# Reshaping an antibody against a DUF427 protein

Our target was a DUF427 domain-containing protein. Its binding site combined a short helical stretch with neighboring strands and loops, forming a hydrophobic patch bordered by charged residues.

Target sequence: MKATWNGQIIARSSDTVVVEGNHYFPLESVRQEFLRPSDTHTVCPWKGTASYSTLEVGGERNPDAAWFYPEPKDAARQIRGRVAFWKGVQVQED

Starting antibody Fv: VH: EVQLVESGGGLVQPGRSLRLSCTASGFTGNIHIIDWVRQAPGKGLEWVAEIIESFIYTHTEYAESVKGRFTISRDDSKSIVYLQMNSLRTEDTALYYCTRTSVEWDSEDYYKSMDVWGKGTTVTVSS VL: DIQMTQSPSSVSASVGDRVTITCRASQSVRKYLNWYQQKPGKAPKLLIYKASTLHSGVPSRFSGSGSGTDFTLTISSLQPEDFASYFCQQTGGFPYTFGGGTKVEME

All the structures here were modeled, so every binding effect is a prediction rather than a measurement. Numbering runs sequentially along each chain; H: and L: mark the antibody's heavy and light chains, and target residues have no prefix. Each step began from the best design so far, the parent sequence.

## H:I56L/H:Y57N

We began in CDR-H2, where H:Ile56 lay against Leu27, Leu35 and Phe68. H:Tyr57 touched Leu27, Phe68, Pro70 and Gly81, and hydrogen-bonded to the backbone of Gly81 and Arg82. Predicted binding under the double swap was impaired, so the parent stayed.

Leucine kept isoleucine's partners, but asparagine lost Phe68 and the hydrogen bonds, and nearby contacts with Arg80 thinned. A small polar residue may have covered this patch poorly, though neither swap was tested alone.

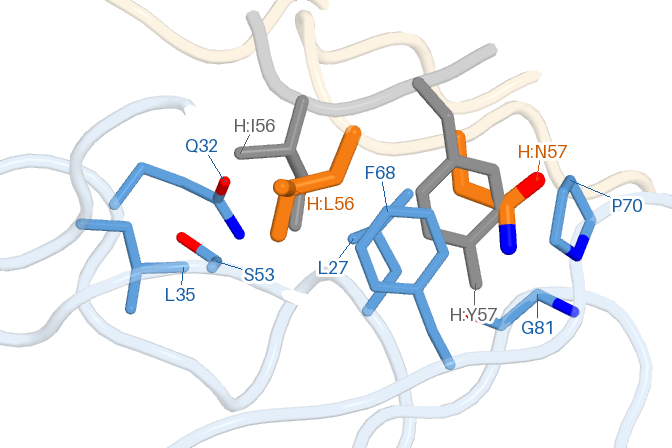
H:I56L/H:Y57N near Leu27, Leu35 and Phe68, with old side chains gray, new ones orange and target residues blue. These views use one predicted model apiece and draw its polar contacts as dashes; the text counts only contacts that most of the models share.

## H:S107Y

In CDR-H3, H:Ser107 hydrogen-bonded through its backbone to Arg12. With tyrosine there, the modeled hold was neither tighter nor looser, and serine stayed. The bond persisted, presumably because it needed no particular side chain.

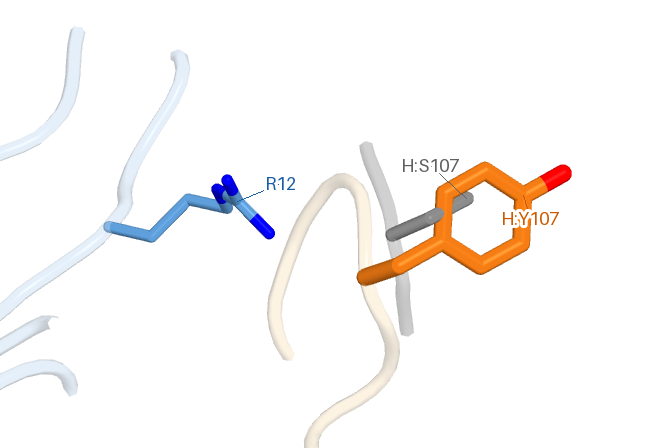
H:S107Y beside the target's Arg12.

## H:Y57M

This step put methionine in place of H:Tyr57, with its ring against Leu27 and Phe68 and its bonds to the target backbone. Predicted affinity rose sharply, giving us a new parent sequence.

Methionine nestled against Leu27, Phe68, Gly81 and Arg82 without those hydrogen bonds. A flexible, nonpolar chain probably fitted this surface better than a rigid ring with a hydroxyl.

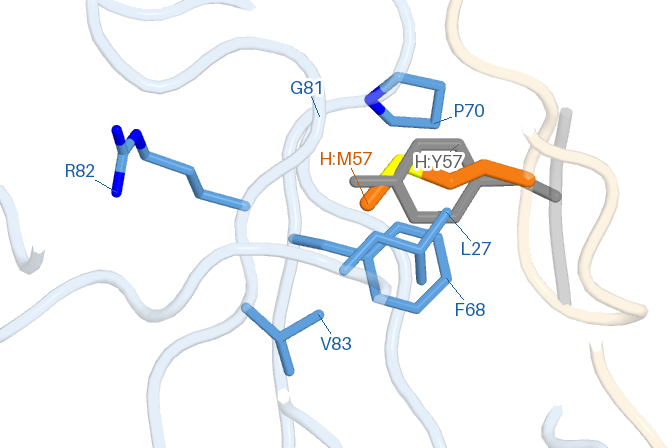
H:Y57M among the target's Leu27, Phe68, Gly81 and Arg82.

## H:N30R

H:Asn30, in CDR-H1, rested against Gln32. Relative to the parent, arginine made an equivalent predicted binder and was not kept. It reached Glu33 as well, but also approached Arg36, so attraction and repulsion may have canceled.

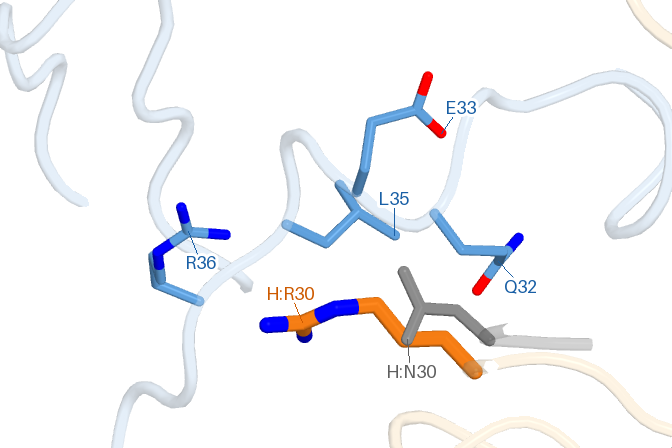
H:N30R near the target's Gln32, Glu33 and Arg36.

## H:F55Y

Back in CDR-H2, H:Phe55 spanned Leu35, Arg36 and Pro37. The tyrosine variant's computed affinity was lower, and the parent stood. The ring kept Arg36 and Pro37 but lost Leu35; perhaps accommodating the hydroxyl pulled it off that hydrophobic neighbor.

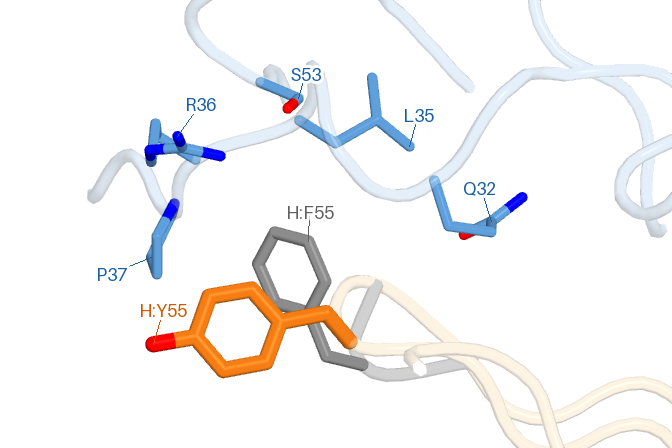
H:F55Y beside the target's Leu35, Arg36 and Pro37.

## H:E108K

Next came a charge reversal at H:Glu108, a CDR-H3 residue that only grazed Arg12 and Asp94. Predicted binding was preserved, and glutamate stayed. Lysine was just as peripheral, probably too loosely engaged for its charge to matter.

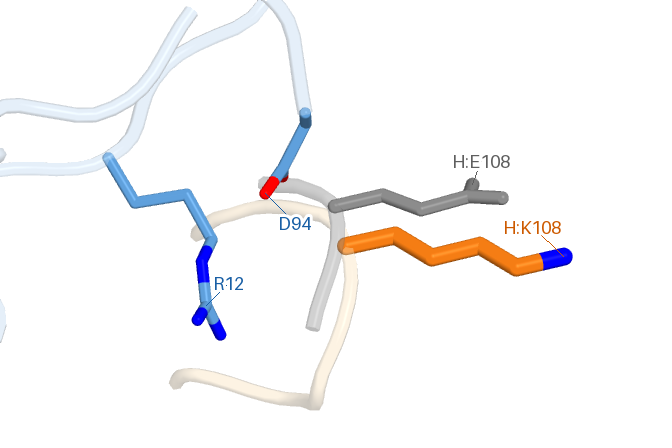
H:E108K near the target's Arg12 and Asp94.

## L:Y32K

In CDR-L1, L:Tyr32 hydrogen-bonded to Ser14. The change was to lysine, and the modeled hold became tighter, so this swap was carried forward.

Lysine hardly reached Ser14, while L:Arg30 now settled against it. Positive charge near Asp15 might have helped, but the contacts alone did not explain the gain.

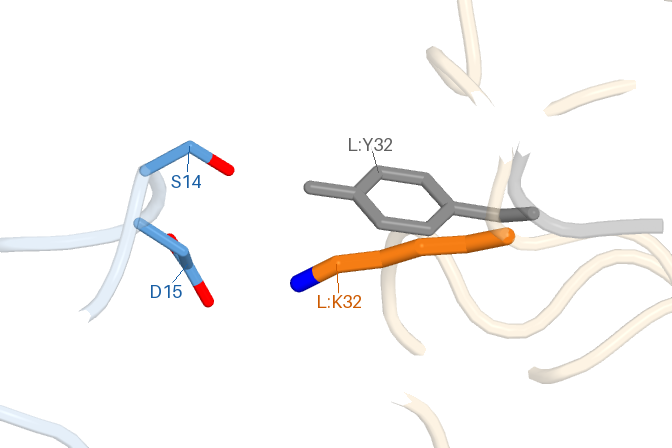
L:Y32K near the target's Ser14 and Asp15.

## H:K112T

H:Lys112, in CDR-H3, lay against Glu28 and formed a salt bridge with it. When threonine took its place, predicted affinity fell, so lysine stayed. The short, neutral side chain made no lasting target contact, suggesting that reach and positive charge mattered here.

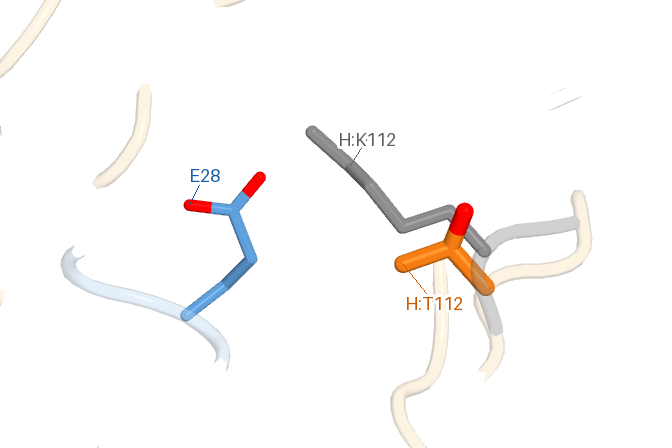
H:K112T beside the target's Glu28.

## H:M57R

H:Met57 sat against Leu27, Phe68, Gly81 and Arg82. Arginine there made a far poorer predicted binder than the parent and was dropped.

It touched Leu27, Phe68 and Pro70, but H:Ile52 and H:Ser54 lost Leu27, and H:Phe55 lost Leu35. A charge on the hydrophobic patch probably unsettled the loop, outweighing a new salt bridge between H:Glu61 and Arg80.

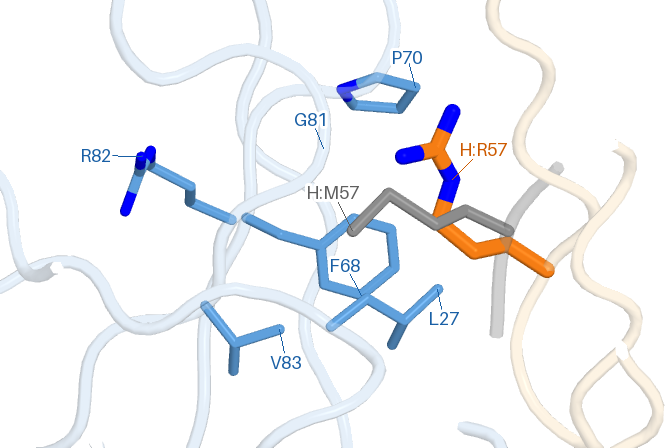
H:M57R among the target's Leu27, Phe68 and Pro70.

## H:I52L/H:K112S

This step paired swaps at H:Ile52, which touched Leu27 from CDR-H2, and H:Lys112, the salt-bridge partner of Glu28. The variant's expected affinity was lower, leaving the parent unchanged.

Leucine contacted both Leu27 and Glu28, whereas serine found no stable partner. Given the threonine result, the missing salt bridge was the likelier cause, though leucine's own effect remained unknown.

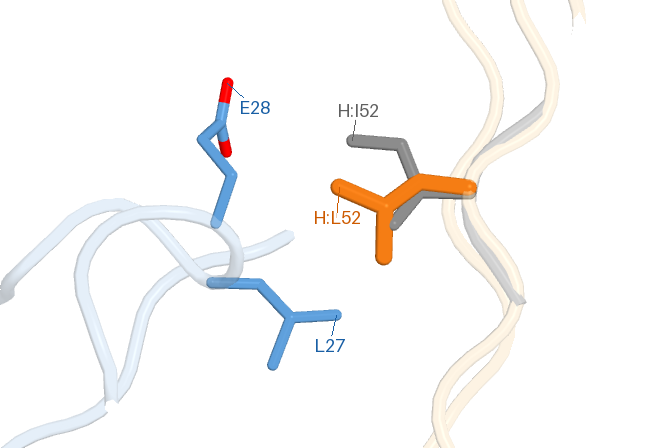
H:I52L beside the target's Leu27 and Glu28.

## H:F55V/H:W105F

Here two aromatic residues shrank. H:Phe55 had covered Leu35, Arg36 and Pro37, while H:Trp105 in CDR-H3 touched Ser29 and hydrogen-bonded to its backbone. Predicted binding under the pair was improved, and both entered the parent sequence.

Valine kept only Leu35, phenylalanine met Ser29 and Arg31, and H:Met57 traded Arg82 for Pro70. Smaller nonpolar groups may have let the loops sit better, but neither swap could be credited alone.

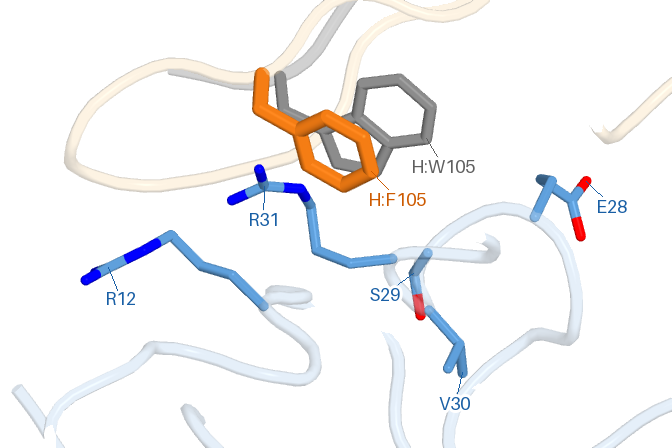
H:W105F near the target's Ser29 and Arg31.

## H:F105E

H:Phe105, resting on Ser29 and Arg31, then became glutamate. The computed hold was about as tight as before, and phenylalanine stayed. Glutamate formed a salt bridge with Arg31, which plausibly made up for the lost ring contacts.

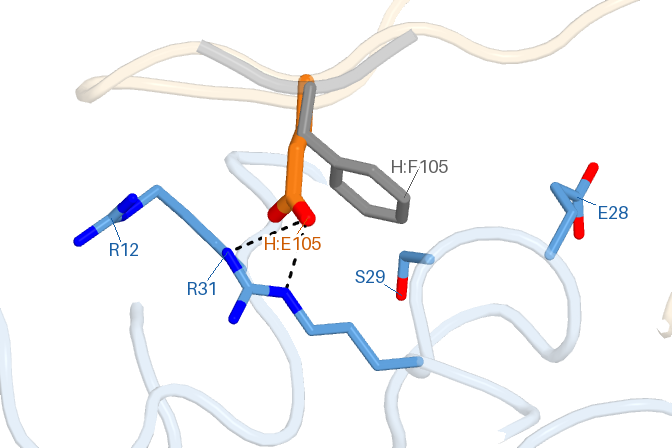
H:F105E near the target's Ser29 and Arg31.

## H:I31L/H:E108S

H:Ile31 in CDR-H1 leaned on Glu28 and Gln32, while H:Glu108 skimmed Arg12 and Asp94. With leucine and serine in their places, predicted affinity held steady, and neither was kept. Both retained the old contacts, and a new backbone hydrogen bond from H:Asp106 to Arg12 apparently added little.

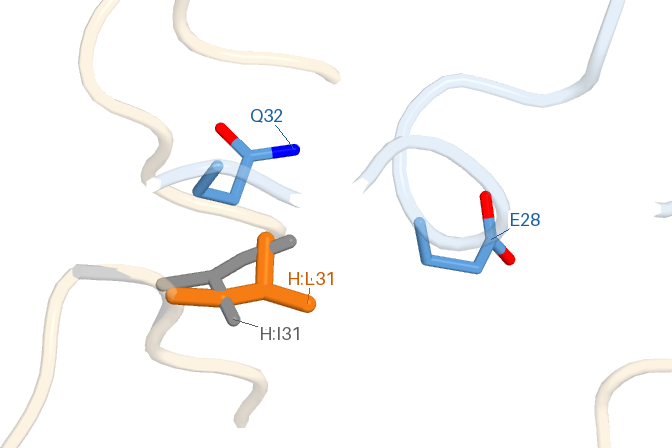
H:I31L beside the target's Glu28 and Gln32.

## H:S107P/H:E108Y

H:Ser107 offered its backbone to Arg12, next to the loosely engaged H:Glu108. Proline and tyrosine made an equivalent predicted binder, so the parent stood.

The backbone bond survived, tyrosine merely brushed Arg12, Ser13 and Asp94, and H:Phe105 lost Arg31. This edge again seemed tolerant of very different side chains.

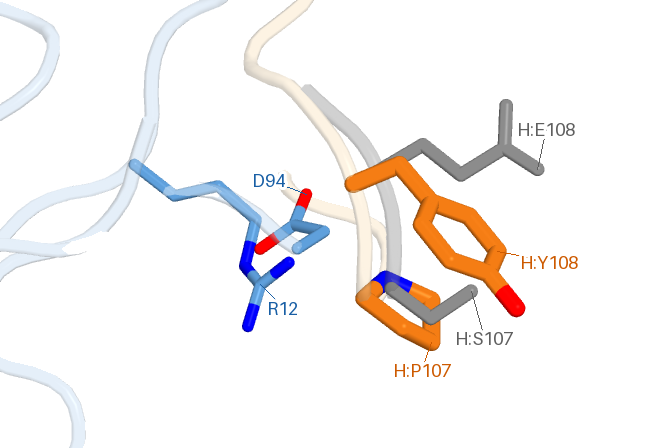
H:S107P/H:E108Y near the target's Arg12 and Asp94.

## H:S54F

In CDR-H2, H:Ser54 touched Leu27 and hydrogen-bonded to Gln32. The phenylalanine variant's modeled affinity was lower than the parent's, so serine stayed.

The ring touched both residues but lost the hydrogen bond. H:Asn30 and H:Ile31 also lost their target contacts, suggesting that its bulk displaced CDR-H1 at a cost that new contacts elsewhere did not repay.

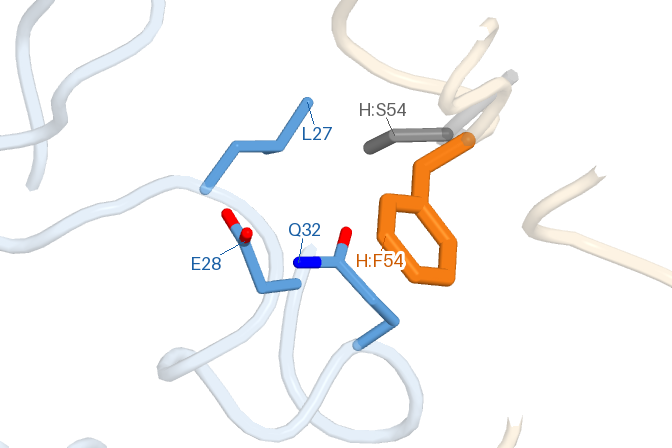
H:S54F among the target's Leu27, Glu28 and Gln32.

## What the predictions favored

The best design carried H:F55V/H:Y57M/H:W105F/L:Y32K and was predicted to bind far better than the start, with a confidently modeled interface.

Its sequence: VH: EVQLVESGGGLVQPGRSLRLSCTASGFTGNIHIIDWVRQAPGKGLEWVAEIIESVIMTHTEYAESVKGRFTISRDDSKSIVYLQMNSLRTEDTALYYCTRTSVEFDSEDYYKSMDVWGKGTTVTVSS VL: DIQMTQSPSSVSASVGDRVTITCRASQSVRKKLNWYQQKPGKAPKLLIYKASTLHSGVPSRFSGSGSGTDFTLTISSLQPEDFASYFCQQTGGFPYTFGGGTKVEME

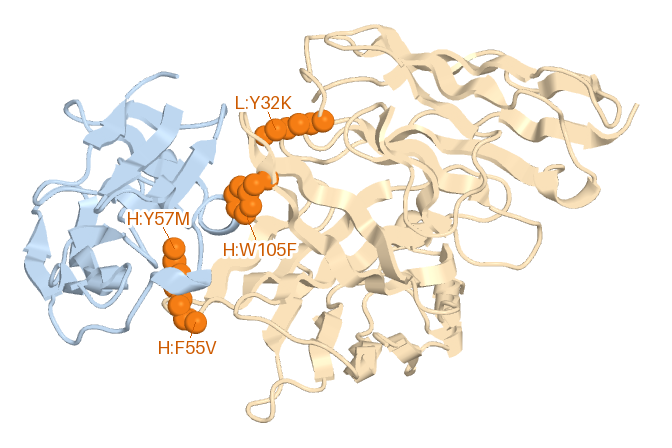
The whole complex, with the target pale blue, the binder pale orange and the side chains of H:F55V/H:Y57M/H:W105F/L:Y32K as orange spheres.

So what did this target want? The predictions favored nonpolar CDR-H2 side chains over Leu27, Leu35 and Phe68, above all H:Met57, alongside H:Ile52, H:Val55 and H:Ile56. They also favored small, polar H:Ser54 beside Gln32 and long, positive H:Lys112 opposite Glu28. H:Tyr110 against the helical stretch, H:Asp109 at Ser14 and H:His59 at Arg80 also supported the interface, but were never varied.

Toward the edges, lysine was preferred to tyrosine at L:32, and H:105 accepted either phenylalanine or glutamate against Arg31. The swaps tried at H:30, H:31, H:107 and H:108 made little difference. The predictions argued against charged or small polar residues at H:57, tyrosine at H:55, bulk at H:54, and giving up the salt bridge to Glu28.